# Side-chain changes in a nanobody against a DUF6894 family protein

The starting design was a 117-residue nanobody aimed at a DUF6894 family protein from Methylobacterium iners. All structures and binding effects here were computed, not measured, and may be mistaken.

Target: MSQRFYFDLEKGLQTIRDYKGVEARDRYEAINEATAVLEKMRKIGVLPRNEEGWLLSIKDTSRVTLIRLPVMPRVPATA

Starting nanobody: DVQLVESGGGVVQPGGSLRLSCVASGYPILNFVIGWYRQAPGKEREKVAHIAFSGNTKYADSAKGRFTISRDESKNTVYLQMNSLRPEDTAAYYCRARSLFRDESYWGQGTLVTVSS

Computed backbone of the complex, before any changes:
Amino acid sequence: MSQRFYFDLEKGLQTIRDYKGVEARDRYEAINEATAVLEKMRKIGVLPRNEEGWLLSIKDTSRVTLIRLPVMPRVPATA
Amino acid sequence: DVQLVESGGGVVQPGGSLRLSCVASGYPILNFVIGWYRQAPGKEREKVAHIAFSGNTKYADSAKGRFTISRDESKNTVYLQMNSLRPEDTAAYYCRARSLFRDESYWGQGTLVTVSS
Repeated sequence: MSQRFYFDLEKGLQTIRDYKGVEARDRYEAINEATAVLEKMRKIGVLPRNEEGWLLSIKDTSRVTLIRLPVMPRVPATA
Repeated sequence: DVQLVESGGGVVQPGGSLRLSCVASGYPILNFVIGWYRQAPGKEREKVAHIAFSGNTKYADSAKGRFTISRDESKNTVYLQMNSLRPEDTAAYYCRARSLFRDESYWGQGTLVTVSS
């Protein structure tokens, strides 16, 4: 049995919604997938920089936020 | 699911400029990493540039300083501004939408750019 989860990117009032979502067995698998996706984004250089204050919000099928993961916990670059 | 339509290709003299457009339908472009790729006859397809959903951009060495990728969210469109065009820029240019959440890619049918005297 699988459920649909959504990985929204959020900064303050700004939201980049994941309209299609992903299927996962449960919230723990969804969290693992989200973590893997963030790592993949970092490797290919598409991740927002930490000084921009972005969070990845994992939402369940009803679009209720389960957890927010910070996008790379790094000190902002000065140059 | 998502459909991409490129336009703006054509024939231009060396040193000229062209602006390519990639119009997406089905899903917002912010759900994807959008990239421009090109393929000359008999050669491998190569990445030219991409724009991430955050607005971060990256360029191939051959495009740096001459090409600019940008987007207009209200039109669900990604652009490639190509300046100082050279004959070696002649290729079919393709738009690619990459979903990292589900390891999926979508391609447009391409638009032809010819740079010749």

Numbering runs sequentially along each chain, not by an antibody scheme. The nanobody's CDR1 lay along target Ile16, Arg17 and Tyr19, while CDR2 covered the target's Gly45 to Pro48 loop. In CDR3, Leu100 and Phe101 met a hydrophobic patch around target Met41, and Asp103 and Glu104 formed salt bridges with target Lys40 and Lys20, respectively.

Each mutant was built on and compared with the best design so far, called the template.

## Ser99Asp

Honestly, the Ser99Asp mutant looked like a large improvement in predicted binding. This CDR3 serine had no steady target contact, and the aspartate only grazed target Lys20. A negative charge plausibly suited the nearby lysine, though so light a contact hardly explained the gain. The mutant became the template.

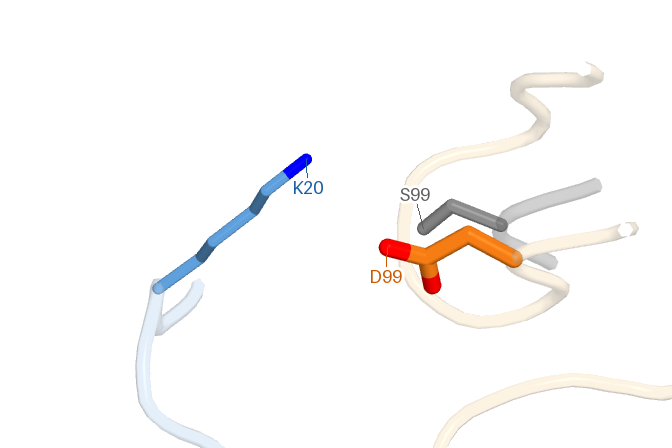
Ser99Asp by target Lys20, with the old side chain gray, the new one orange and target residues blue. In every panel, a dashed line is a polar contact in that particular model; some don't hold up in repeat predictions, and the text doesn't count them.

## Pro28Ser, Ala52Asp and Arg98Tyr

If these changes were made, binding would probably be badly compromised. Pro28 had rested on target Tyr19, Ala52 on Val46, and Arg98 lightly on Ile44. The mutant could not be placed reliably. A carboxylate against valine was a possible culprit, but no change was isolated.

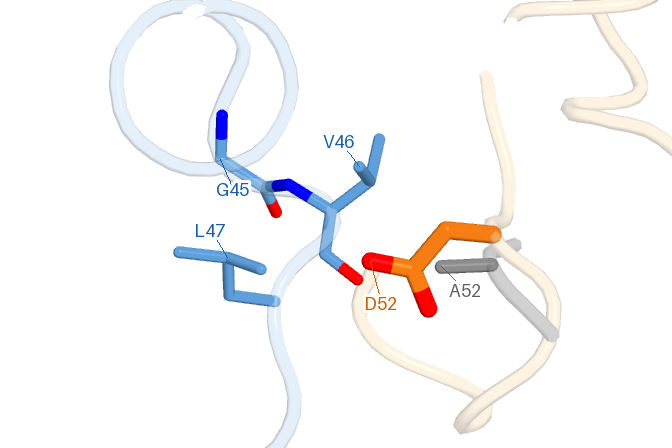
Ala52Asp near target Gly45, Val46 and Leu47.

## Phe32Leu

After Phe32Leu, the modelled nanobody held on more loosely than the template. Neither side chain at this CDR1 position touched the target steadily. Despite some new contacts elsewhere, Leu100 lost target Ile44, and Phe101 lost Val37 and Met41, suggesting that Phe32 helped position CDR3.

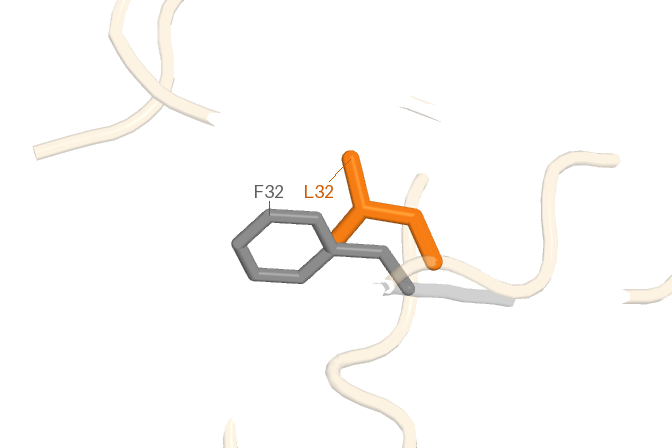
Phe32Leu, with no target residue close enough to draw.

## Leu100Phe, Arg102Tyr and Glu104Asp

If tested, this CDR3 mutant would be expected to come out far behind the template. Leu100 had packed against target Met41 and Ile44, Arg102 had paired with Asp18, and Glu104 with Lys20. No dependable binding mode emerged, so crowding and lost charge pairing could not be told apart.

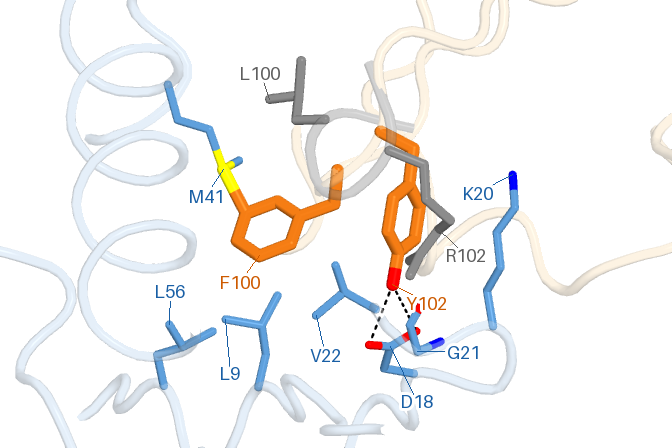
Arg102Tyr and Leu100Phe near target Asp18, Lys20 and Met41.

## Leu30Tyr, Arg98Ala and Phe101Leu

With these changes, predicted affinity fell sharply. Tyr30 only brushed target Ile16, where leucine had packed, and Ala98 lost the light touch on Ile44. Leu101 kept target Phe7 and Val37 and reached Asp18, but gave up Leu9, Met41 and Leu56. An underfilled hydrophobic pocket probably contributed, although all three changes were suspects.

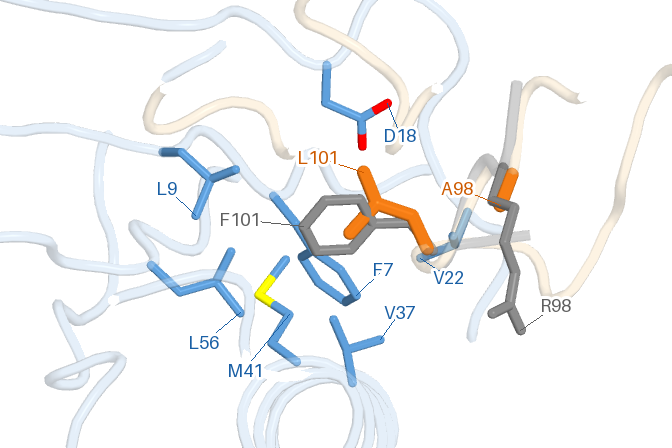
Phe101Leu and Arg98Ala, with target residues including Phe7, Val37 and Met41.

## Leu30Ile

Leu30Ile seemed to leave the nanobody about as potent a binder as the template, by prediction. Both side chains packed against target Ile16, as might be expected of aliphatic residues of equal size. Leucine stayed.

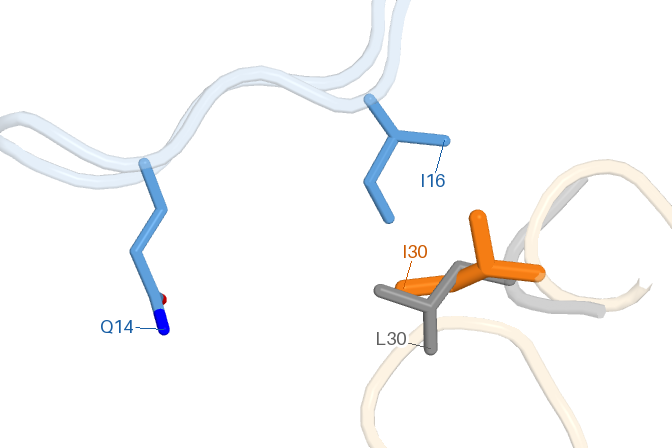
Leu30Ile beside target Gln14 and Ile16.

## Arg98Trp

Arg98Trp looked like an improvement in the model. Arginine had just reached target Ile44, whereas tryptophan packed against both Lys40 and Ile44. The indole probably offered a better surface for their aliphatic atoms, and it removed a positive charge near the lysine. Binder Tyr27 also gained hydrogen bonds to the backbone of target Tyr19 and Lys20, while Glu104 lost its salt bridge. This became the template.

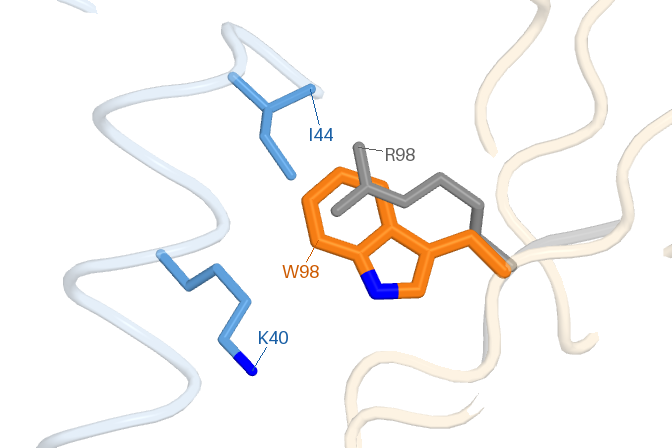
Arg98Trp against target Lys40 and Ile44.

## Leu30Phe

Were Leu30Phe made, binding would probably suffer severely. The ring still packed against target Ile16, so the contacts did not explain the drop. Taken with the isoleucine and tyrosine mutants, it suggested a site poorly suited to aromatic bulk.

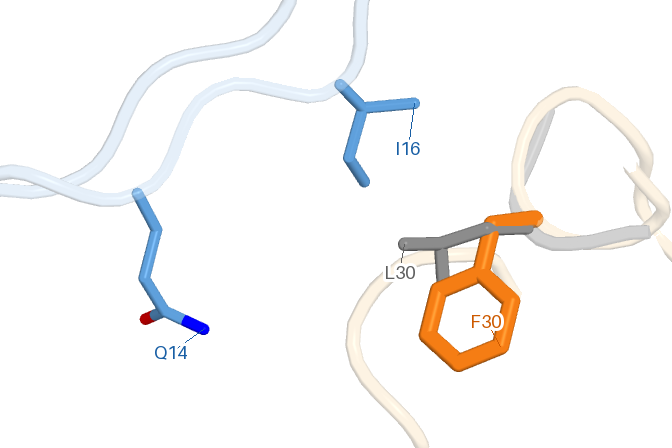
Leu30Phe beside target Gln14 and Ile16.

## Ser54Gly, Trp98Glu and Glu104Asp

After these changes, the predicted grip was much looser than the template's. Gly54 lost the serine's hydrogen bond to the target Val46 backbone and most of its contact with Trp54. Glu98 traded packing on target Lys40 and Ile44 for a salt bridge with Lys40. Position 104 had no steady contact either way, and Tyr27 lost its hydrogen bonds. The new charge pair apparently could not offset the combined losses.

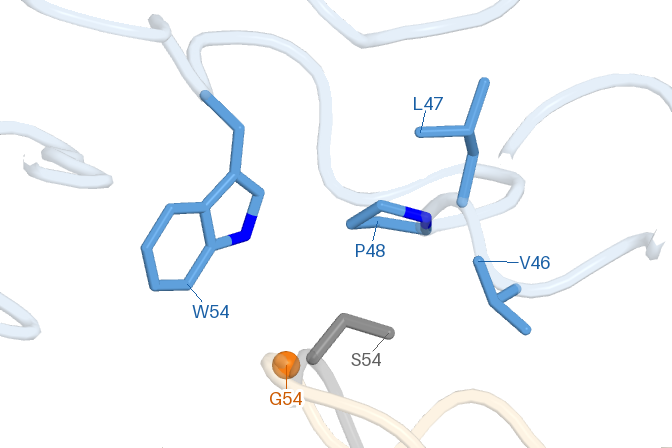
Ser54Gly near target Val46, Leu47, Pro48 and Trp54.

## Ser54Arg

In a test, Ser54Arg would be expected to trail the template by a wide margin. The CDR2 serine had fitted against target Trp54 while bonding to the Val46 backbone. With arginine the pose was uncertain, perhaps because a long, charged side chain had no room there.

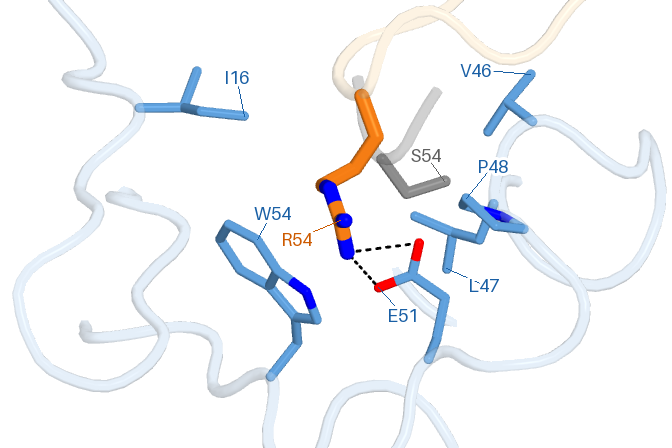
Ser54Arg among target Val46, Pro48, Glu51 and Trp54.

## Asp103Pro

With Asp103Pro, computed affinity dropped steeply. The aspartate had formed a salt bridge with target Lys40, and the mutant found no convincing placement. Proline removed the charge and would also restrict the CDR3 backbone, and either could have been responsible.

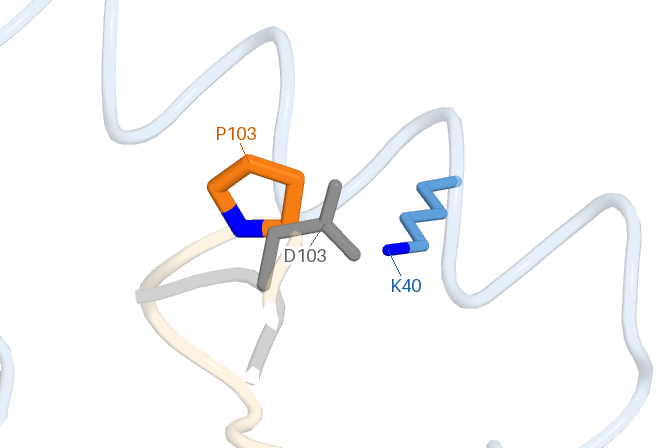
Asp103Pro next to target Lys40.

## Asn56Phe, Thr57Ala and Glu104Asp

These changes were predicted to make the nanobody a more potent binder. Asn56 had hydrogen-bonded to the target Gly45 backbone and touched Leu47 and Pro48, while Phe56 lay across the whole stretch from Gly45 to Pro48. Positions 57 and 104 had no steady contacts before or after.

Binder His50 gained a hydrogen bond to the Gly45 backbone, Val33 reached target Ile44, and Asp1 paired with target Lys20, though Tyr27 lost its hydrogen bonds. The ring plausibly suited this nonpolar loop, but the gain belonged to the set. All three changes entered the template.

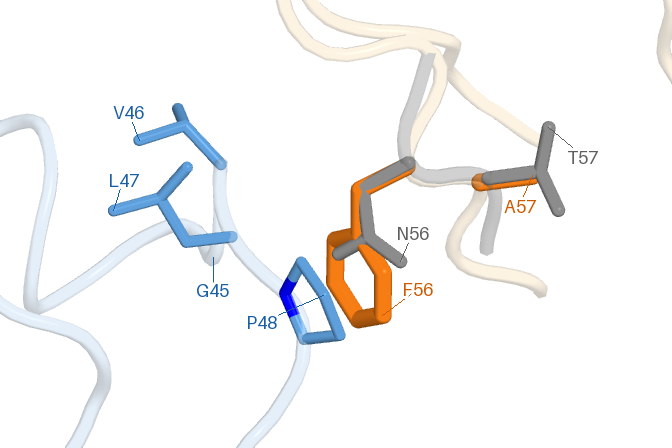
Asn56Phe and Thr57Ala by target Gly45, Val46, Leu47 and Pro48.

## Tyr27Asn, Phe53Ile and Phe56His

Frankly, this mutant looked like a big step backward in the prediction. Tyr27 had leaned on target Lys20, Phe56 had covered the Gly45 to Pro48 loop, and Phe53 had nestled among Leu9, Ile16, Met41, Val46, Leu47 and Trp54. No trustworthy pose remained, perhaps because so much hydrophobic surface went at once.

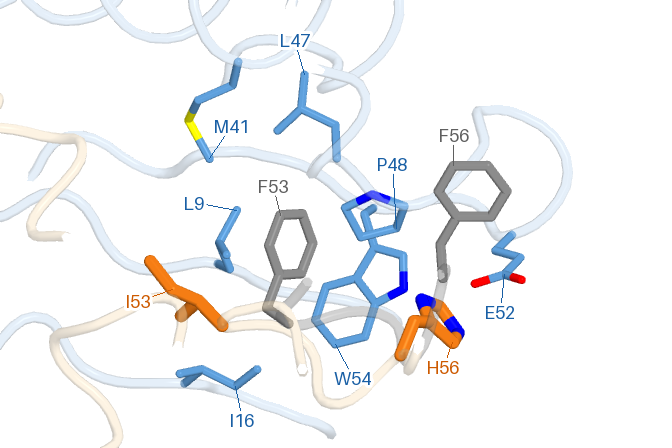
Phe53Ile and Phe56His near target Leu9, Met41, Pro48 and Trp54.

## Arg102Leu

If Arg102Leu were made, binding would likely be much weaker. Arginine had formed a salt bridge with target Asp18, packed along Lys20 and hydrogen-bonded to the Gly21 backbone. Leucine touched only Val22, evidently a poor exchange for those polar interactions.

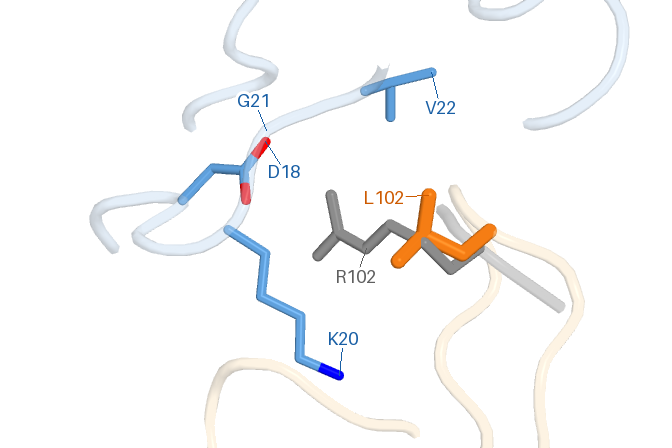
Arg102Leu near target Asp18, Lys20, Gly21 and Val22.

## Phe56Ser

After Phe56Ser, the modelled hold was far looser than the template's. Serine kept target Leu47 and Pro48 but lost Gly45 and Val46. Binder Val33, His50 and Lys58 also lost contacts with target Ile44 and Gly45, suggesting that the ring helped seat its neighbours.

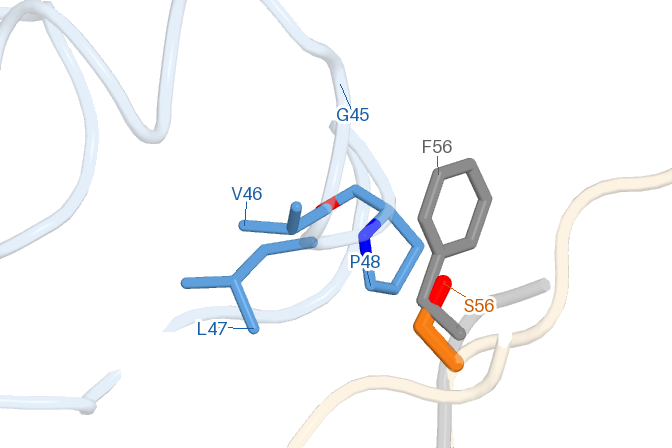
Phe56Ser beside target Gly45, Val46, Leu47 and Pro48.

## Phe56Leu

If tested, Phe56Leu should come out behind the template, going by the prediction. Leucine retained target Val46, Leu47 and Pro48 but missed Gly45, and the Val33 and His50 contacts with Ile44 and Gly45 went again. The milder loss than with serine suggested that hydrophobic bulk partly replaced the ring.

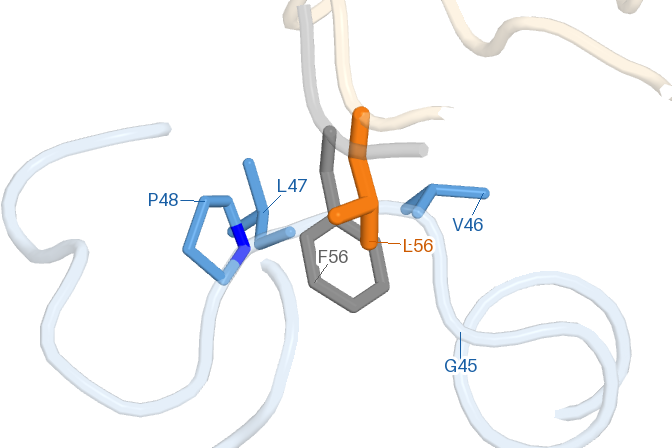
Phe56Leu beside target Gly45, Val46, Leu47 and Pro48.

## Asn31Gly, Phe56Asp and Asp103Ser

With these changes, predicted affinity fell a long way. They removed the side chains that had bonded to the target Arg17 backbone, covered the Gly45 to Pro48 loop and paired with Lys40, respectively. The mutant had no reliable pose, and the blame could not be divided.

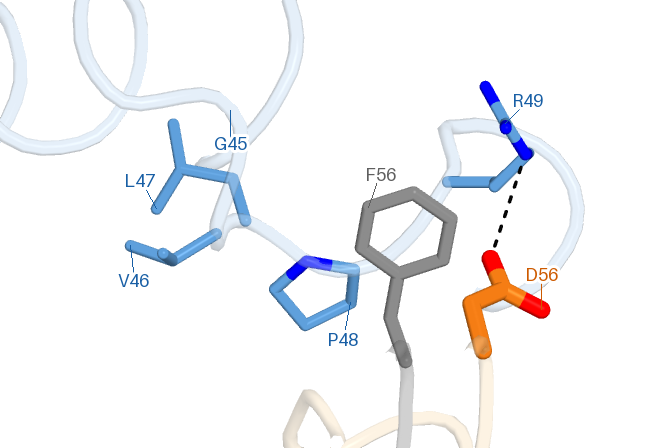
Phe56Asp near target Gly45, Val46, Leu47, Pro48 and Arg49.

## The final design

The best design carried Asn56Phe, Thr57Ala, Arg98Trp, Ser99Asp and Glu104Asp. It was predicted to bind far better than the start, with a confidently modelled interface.

Final nanobody: DVQLVESGGGVVQPGGSLRLSCVASGYPILNFVIGWYRQAPGKEREKVAHIAFSGFAKYADSAKGRFTISRDESKNTVYLQMNSLRPEDTAAYYCRAWDLFRDDSYWGQGTLVTVSS

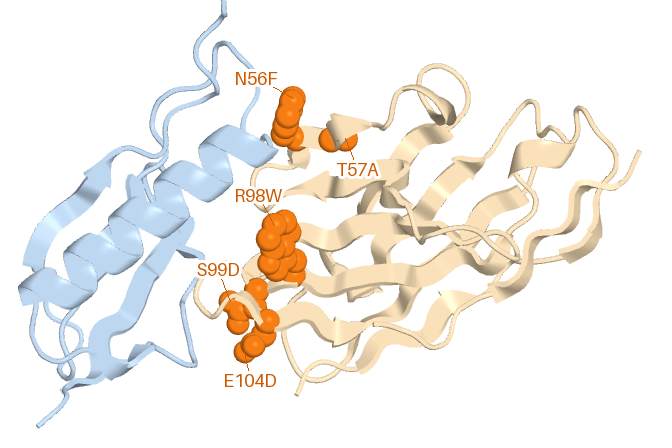
The final complex, with the target pale blue, the binder pale orange and changed side chains as orange spheres.

## What this target wants

The predictions favored broad aromatic surfaces on the binder: Phe56 across the target's Gly45 to Pro48 loop, and Trp98 against Lys40 and Ile44. Binder Phe53, Leu100 and Phe101 filled the hydrophobic region around target Met41, though they were only ever changed in combinations.

Around that core, the models preferred Asp99 near target Lys20, Arg102 paired with Asp18, and Asp103 paired with Lys40. They also favored a small hydrogen-bonding serine at binder position 54, leucine or isoleucine at 30, and phenylalanine at 32 despite its lack of steady target contact.

The changes to avoid, on these predictions, were an aromatic ring at 30, a long charged residue at 54, a smaller side chain in place of Phe32 or Phe56, leucine at 102 and proline at 103.